Client: The target is a DUF465 domain-containing protein: MDTTSPSDIALKLAELRQQHRALDERIAQLAANAGDELEAKRLKRRKLQLKDCIARLESLLIPDEPA

The starting antibody Fv, numbered sequentially along each chain, is: VH: QVQLQQSGPRLVRPSQTLSLTCAISGDSISKDWVYWSWIRQSPSRGLEWLGRTFYVPVAFDDYAVSVKSRITVNPDTSRNQFTLQLNSVTPEDTALYYCARTGEGPYGVDNGFAYWGQGTLVTVSS VL: QSALTQPASVSGSPGQSITISCTGTSSGGVDMDMVSWYQQHPDKAPKVLLYEVSTRPSGVSSRFSGSKSGNTASLTISGLQAEDQADYHCSSSASVNHEVFGGGTKLTVL

This is the structural model for those sequences.
């Protein structure tokens, strides 16, 4: 992690949240097409990983959280 | 073509830090959604995943619980490489160490460890 | 407590098919839909044979196939050849952020 600025963390968090919303949209598109089950599973897994990354960045914005 | 070239010492004394480098050619360490891992192998434990670094779009790391208190995996974009540092080693850390990268697929998802370094045998002994 | 269990050894004759199992537990956080298989010859790095249970990367022989039933994944090698004699490893995710390997299986071609 190369940043400690609250504003830099906020910018990175916004980027990840946008990626998370884009994954939701892509998964919905795949659900409309038969035969895309493997890809949808891959993206659902990636969405979980992205949610974990978002949580890690959110924890850096809470000043009293243990190091 | 992606290639991983390892370097580092082959003998480390107990209590010291084991430090290995994995140099990457044919792709970028900062490529989104690929995992750069360290994996070791010993006769008693088989293959053991130690940890990884990856970008989305900033660098993150994950470490195996068994080594989490002692391990650091660091990417270096300027040299296009990543390193393993394992502190306070004991003879139980004697192993053949590999760096590895996941494969690629649509949307950059995990496709197993498709690329491996050549391996570095590290002996921890006094 | 092993998260992925493989038999220690299996054997077969040239031309036969053999199967190597990899068993996990769904309650332990191991994702049996994300199982990968690796072949490792002596003094060589592992080589990926399959990922996501049954997907074969480019350049891997169609003699290698994979399947899953319940919490057991299987690697099947058909038309067994002498060069298939090697160690075989399975792996999967134990959680979103954690990877595990099975103990490995030594295949002997008789």
């Amino acid at each position: 992690m190369d940043t400690t600025s609250p504003s830099d963390i906020a910018l990175k968090l916004a980027e990840l949240r946008q990626q998370h919303r884009a994954l939701d949209e892509r998964i919905a598109q795949l659900a409309a097409n038969a035969g895309d089950e493997l890809e949808a599973k891959r993206l659902k897994r990636r969405k979980l990983q992205l949610k974990d990354c978002i949580a890690r960045l959110e924890s850096l914005l809470i000043p009293d959280e243990p190091a | 073509q992606v290639q991983l070239q390892q370097s580092g010492p082959r003998l480390v004394r107990p209590s010291q830090t084991l430090s290995l480098t994995c140099a990457i050619s044919g792709d970028s360490i900062s490529k989104d959604w690929v995992y750069w891992s360290w994996i070791r192998q010993s006769p008693s434990r088989g293959l053991e995943w130690l940890g990884r670094t990856f970008y989305v779009p900033v660098a993150f790391d994950d470490y195996a619980v068994s080594v989490k208190s002692r391990i650091t995996v660091n990417p270096d974009t300027s040299r296009n490489q990543f390193t393993l540092q394992l502190n306070s080693v004991t003879p139980e850390d004697t192993a053949l160490y590999y760096c590895a990268r996941t494969g690629e697929g649509p949307y950059g998802v995990d496709n197993g460890f498709a690329y491996w370094g050549q391996g570095t045998l590290v002996t921890v002994s006094s | 407590q092993s998260a992925l269990t493989q038999p220690a050894s299996v054997s077969g004759s040239p031309g036969q098919s053999i199967t190597i199992s990899c068993t996990g537990t769904s309650s332990g956080g191991v994702d049996m839909d994300m199982v990968s298989w690796y072949q490792q010859h002596p003094d060589k790095a592992p080589k990926v044979l399959l990922y996501e249970v049954s997907t074969r990367p480019s350049g891997v022989s169609s003699r290698f196939s994979g399947s899953k039933s319940g919490n057991t994944a299987s690697l099947t090698i058909s038309g067994l050849q002498a060069e298939d004699q090697a160690d075989y490893h399975c792996s999967s995710s134990a959680s979103v952020n954690h990877e595990v390997f099975g103990g490995g299986t030594k295949l002997t071609v008789l």

Consultant: All structures and binding changes here are predicted, not measured.

Client: The first variant has heavy W33->R, light Y51->F and light V96->E. The tryptophan lies against target R46, Q49 and L50, the tyrosine grazes R42, and the valine meets L48 and Q49. What does this do to the interaction?

Consultant: Nothing notable; the predicted interaction holds, and the starting design remains the template. The arginine only brushes target Q19, and neither new light residue keeps a steady contact. The antibody shifts, and a new salt bridge from heavy D32 to target K12 may help compensate.

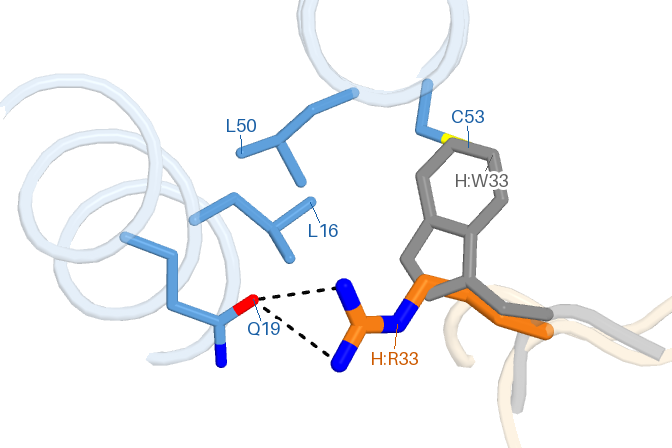
Heavy W33->R is overlaid near target L16, Q19, L50 and C53, with the old side chain gray, the new orange and the target blue. In every panel, a dashed line is a polar contact in that particular model; a bond that most other predictions lack is treated as absent in the text.

Client: Predict the consequence of heavy F54->H, heavy Y107->F and light D33->K. Heavy F54 touches target C53, heavy Y107 contacts target E39, L43 and R46, and light D33 pairs with target K41.

Consultant: Probably weaker engagement. The histidine scarcely reaches target C53, while the phenylalanine meets L23, L43 and R46. The lysine stays beside target K41 without a salt bridge. Reversing that charge may cost something, though the substitutions cannot be separated.

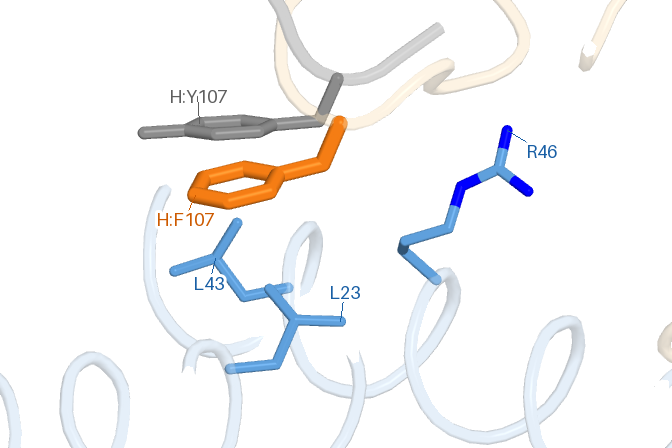
Heavy Y107->F is overlaid beside target L23, L43 and R46.

Client: Would light S93->W with light N97->R help or hurt? The serine hydrogen-bonds to target R45, the asparagine to D52 and R56.

Consultant: Help, by prediction, and both enter the template. The tryptophan rests against target R45 and Q49. The arginine forms a salt bridge with target D52, despite lying beside positive R56. Added surface and charge pairing could both contribute.

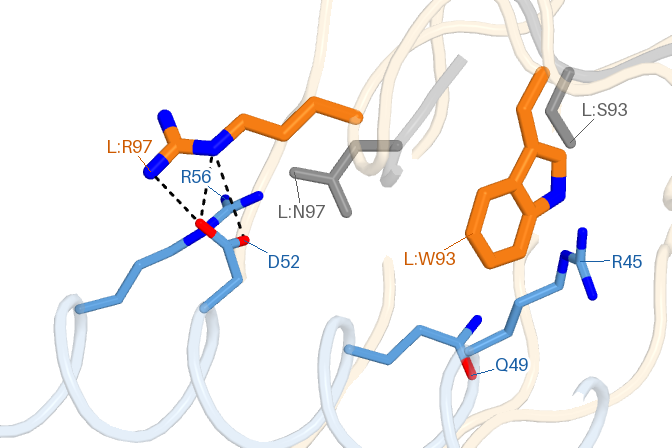
Light N97->R and S93->W appear with target R45, Q49, D52 and R56.

Client: In this template, heavy P106 touches target L50, and heavy Y107 touches target Q19 and L23. Say what heavy P106->G and Y107->G do.

Consultant: They loosen the modelled interaction. Neither glycine holds a contact. Losing both rings removes surface and probably makes the loop more flexible, so it costs more to order against the target.

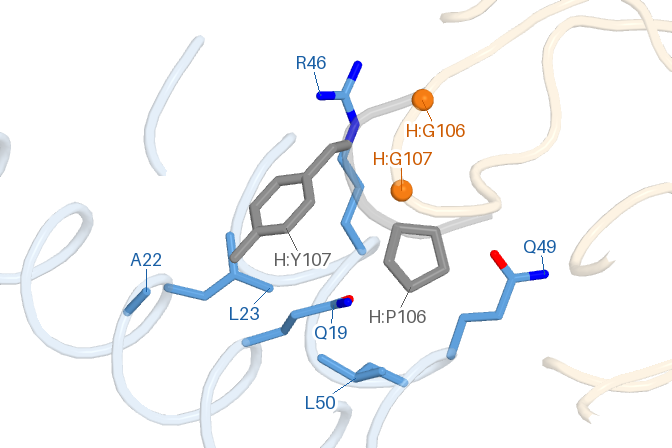
Heavy Y107->G and P106->G appear with target Q19, A22, L23, R46, Q49 and L50.

Client: What follows from heavy F54->E and V56->Y? The phenylalanine lies against target C53 and R56, the valine against L16 and C53.

Consultant: Weaker engagement is expected. The antibody repositions, the glutamate finds no steady partner, and the tyrosine meets target K12. Both positions let go of target C53, whose surroundings may prefer nonpolar surface to a charge.

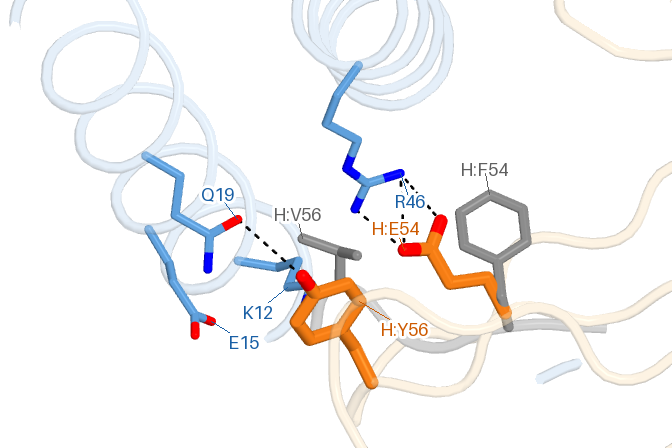
Heavy V56->Y and F54->E are overlaid near target K12, E15, Q19 and R46.

Client: Would heavy Y107->N with light R97->P help or hurt? The tyrosine contacts target Q19 and L23; the arginine pairs with target D52 and touches R56.

Consultant: Hurt, in the prediction. Neither replacement keeps a contact, and the binding pose moves. The lost ring and salt bridge are plausible causes, and proline may also distort its loop.

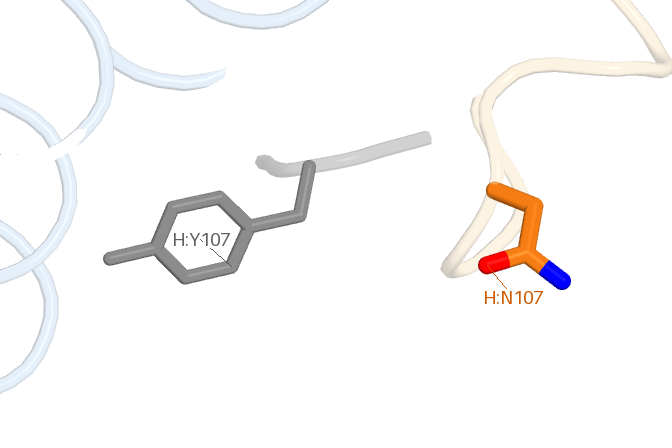
Heavy Y107->N is overlaid, with no target residue close enough to draw.

Client: Say what heavy D61->E, light W93->S and light V96->S do. The aspartate skims target R56, the tryptophan covers R45 and Q49, and the valine meets L48, Q49 and D52.

Consultant: They loosen the predicted interaction. The glutamate still only skims target R56, light S93 has no steady contact, and light S96 just reaches target D52. The serines probably leave too little surface against this helix.

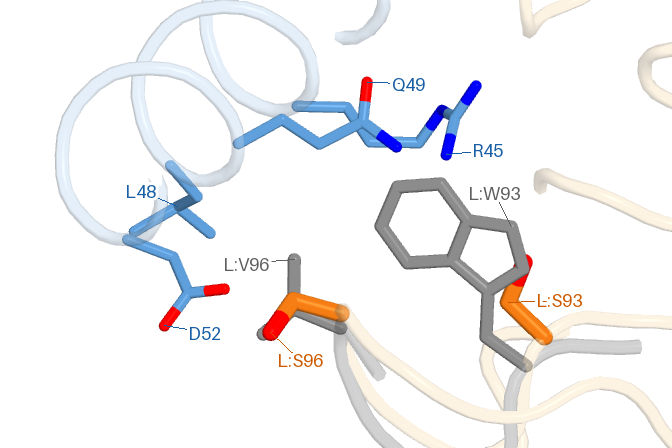
Light V96->S and W93->S appear with target R45, L48, Q49 and D52.

Client: Predict the consequence of heavy D32->E and light M34->F. The aspartate forms a salt bridge with target K12, and the methionine leans on target R45.

Consultant: Probably stronger engagement, so both join the template. Each keeps its predecessor's partner, while target R45 trades salt bridges with light D31 and D33 for one with heavy D110. A longer acid may reach the lysine more comfortably, and a flat ring may suit the arginine, but neither effect is isolated.

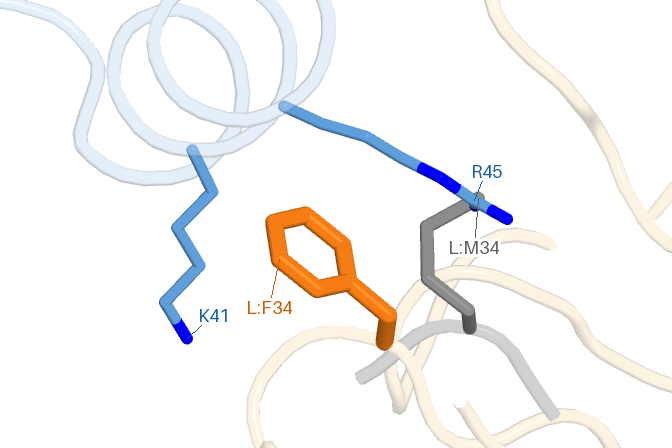
Light M34->F appears with target K41 and R45.

Client: Would heavy Y35->A, light D33->P and light R97->F help or hurt? The tyrosine hydrogen-bonds to target Q49, while the aspartate and arginine pair with target K41 and D52, respectively.

Consultant: Hurt, and by a large predicted margin. The alanine loses contact, the proline still touches target K41, and the phenylalanine meets Q49 and D52. Nonpolar contact apparently cannot replace the hydrogen bond and salt bridges lost together.

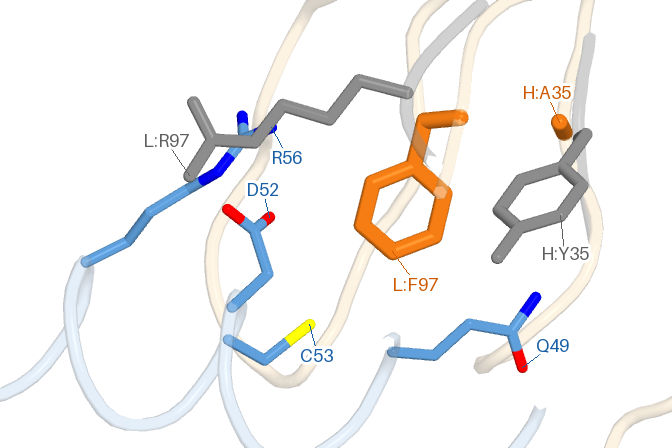
Light R97->F and heavy Y35->A are overlaid near target Q49, D52, C53 and R56.

Client: What do heavy V58->I and F60->I do? The valine grazes target L60, and the phenylalanine spans R56, L57 and L60.

Consultant: They loosen the computed interaction. Heavy I58 reaches target L57, but heavy I60 meets target C53 in place of the ring's partners. A branched side chain probably covers that stretch less well.

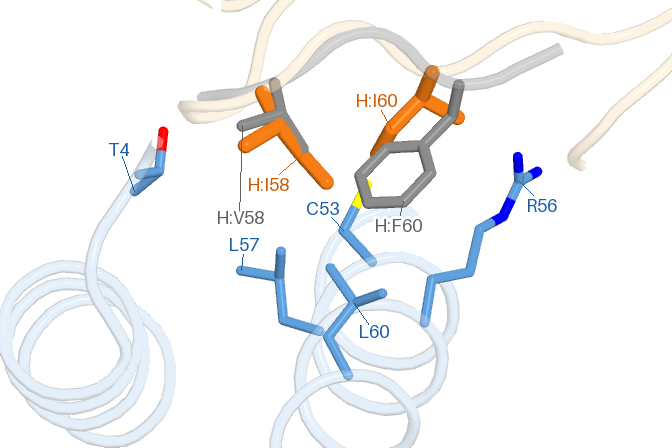
Heavy F60->I and V58->I appear with target T4, C53, R56, L57 and L60.

Client: Predict engagement with heavy F54->W, heavy P57->V and light W93->D. The phenylalanine touches target C53 and R56, the proline K12 and L57, and the tryptophan R45, L48 and Q49.

Consultant: Stronger engagement is expected, and this becomes the template. Heavy W54 keeps target C53 and R56, heavy V57 meets target T4 and K12, and light D93 forms a salt bridge with target R45. The larger ring, freer backbone and charge pair could each contribute. Bulk at light 93 is evidently dispensable in this combination.

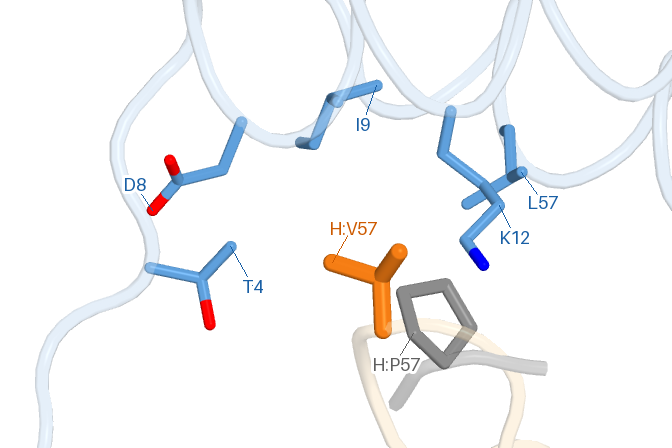
Heavy P57->V appears with target T4, D8, I9, K12 and L57.

Client: Would heavy V58->I and Y107->H help or hurt? The valine now sits against target T4, and the tyrosine against L43.

Consultant: Neither, really; predicted binding is similar, and the template stays. The isoleucine adds target L57 and L60, while the histidine gives up L43 and has a backbone hydrogen bond with R46. The effects may offset, but this hints that heavy F60->I is the costlier half of its pairing with V58->I.

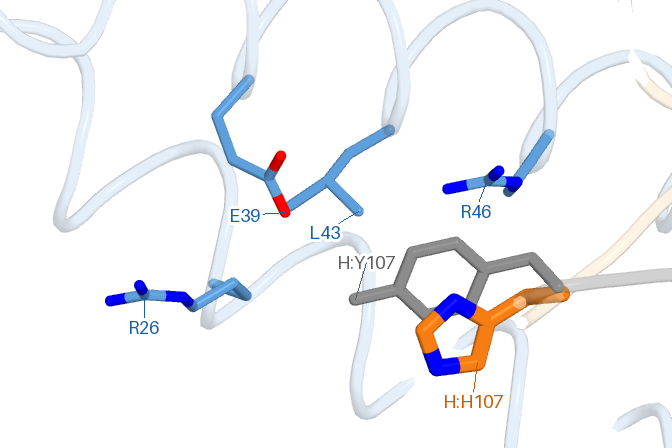
Heavy Y107->H appears with target R26, E39, L43 and R46.

Client: Say what heavy V57->R, heavy Y107->E and light F34->D do. The valine contacts target T4 and K12, the tyrosine L43, and the phenylalanine K41, R42 and R45.

Consultant: They loosen the modelled interaction. The arginine gains a salt bridge with target E15, but the glutamate sits near negative E39, and the aspartate hardly reaches R45. Repulsion and lost aromatic surface may outweigh the new pair.

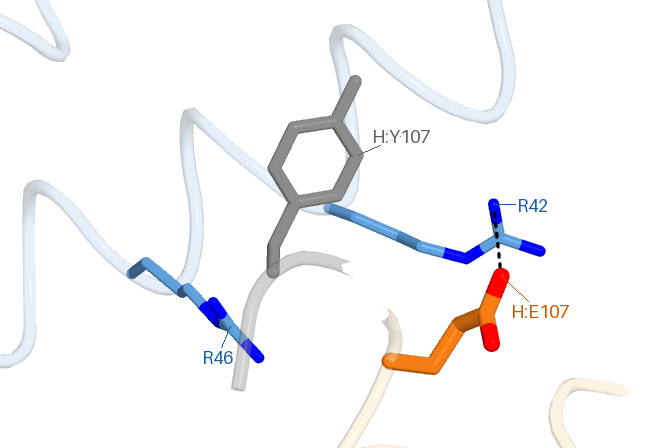
Heavy Y107->E is overlaid near target R42 and R46.

Client: What follows from heavy V56->Y, V58->W and F60->H? The first valine touches target K12 and C53, the second T4, and the phenylalanine R56 and L57.

Consultant: Far weaker engagement is predicted. The tyrosine finds target L16, Q19 and L50, and the tryptophan M1, C53, R56 and L57, but the histidine makes only glancing contact. The antibody shifts, heavy E32 loses target K12, and heavy W33 loses target L50 and C53. The added bulk may displace these anchors.

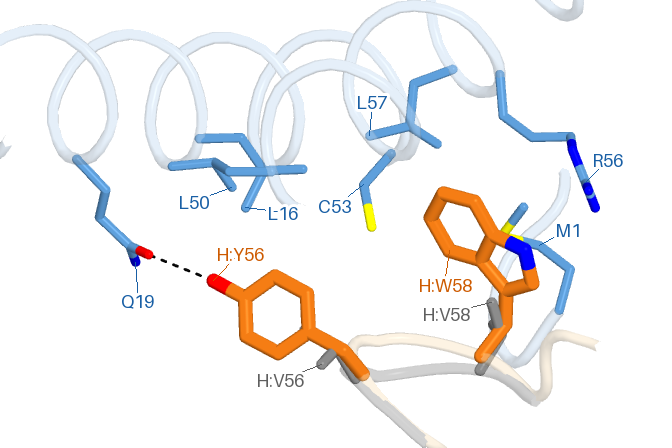
Heavy V56->Y and V58->W are overlaid near target M1, L16, Q19, L50, C53, R56 and L57.

Client: Would heavy W54->R with light D33->N help or hurt? The tryptophan covers target C53 and R56, and the aspartate pairs with K41.

Consultant: Hurt, by prediction. The arginine merely brushes target Q49, D52 and C53, and the asparagine offers K41 a hydrogen bond in place of a salt bridge. Either the lost ring or the lost charge could be responsible.

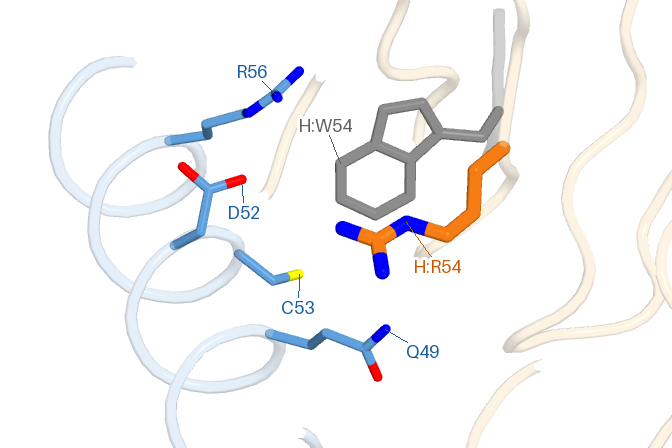
Heavy W54->R appears with target Q49, D52, C53 and R56.

Client: Say what heavy E32->Q and N111->Q do. The glutamate pairs with target K12, and the asparagine grazes R45.

Consultant: They loosen the predicted interaction. Heavy Q32 keeps a hydrogen bond to target K12, and heavy Q111 has no steady partner. Neutralizing the acid seems the likelier cause, though it is not tested alone.

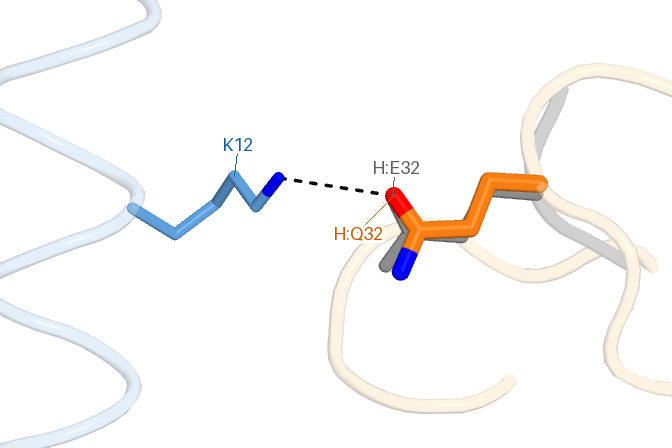
Heavy E32->Q appears with target K12.

Client: Which design ranks best overall?

Consultant: The template carrying heavy D32->E, F54->W and P57->V with light M34->F, S93->D and N97->R. Its predicted binding is far better than the starting design's, and its interface is confidently modelled.

Its sequence is: VH: QVQLQQSGPRLVRPSQTLSLTCAISGDSISKEWVYWSWIRQSPSRGLEWLGRTWYVVVAFDDYAVSVKSRITVNPDTSRNQFTLQLNSVTPEDTALYYCARTGEGPYGVDNGFAYWGQGTLVTVSS VL: QSALTQPASVSGSPGQSITISCTGTSSGGVDMDFVSWYQQHPDKAPKVLLYEVSTRPSGVSSRFSGSKSGNTASLTISGLQAEDQADYHCSSDASVRHEVFGGGTKLTVL

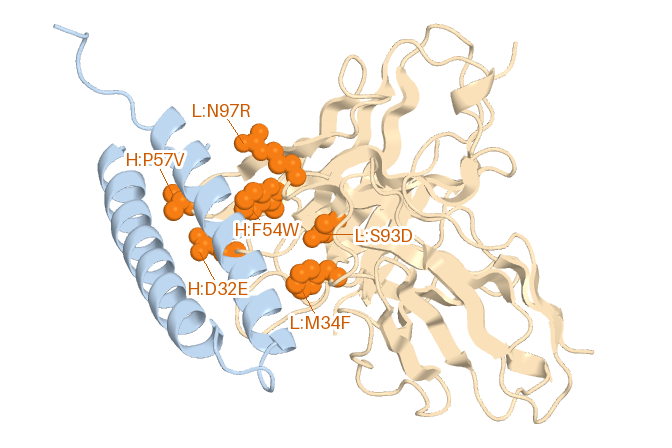
The final complex has the target pale blue and the binder pale orange, with side chains that differ from the start as orange spheres.

Client: What does this target want from a binder?

Consultant: The predictions favor acids facing its positive residues: heavy E32 at target K12, heavy D62 at target R56, and light D33, E52 and D93 at target K41, R42 and R45, respectively. Light R97 supplies the opposite charge for target D52.

They also favor aromatic surface, with heavy W33, W54 and F60 along target Q49, L50, C53, R56 and L57, and light F34 against target K41, R42 and R45. Heavy 107 seems to suit a ring, with tyrosine retained and histidine tolerated. Compact valines fit at heavy 56 to 58 and light 96.

They disfavor crowding heavy 56 and 58 with large rings, charging heavy 54, stripping the rings from heavy 60 or 107, and removing the charges at heavy 32, light 33 or light 97. Every variant combines substitutions, so each single-position preference remains an inference.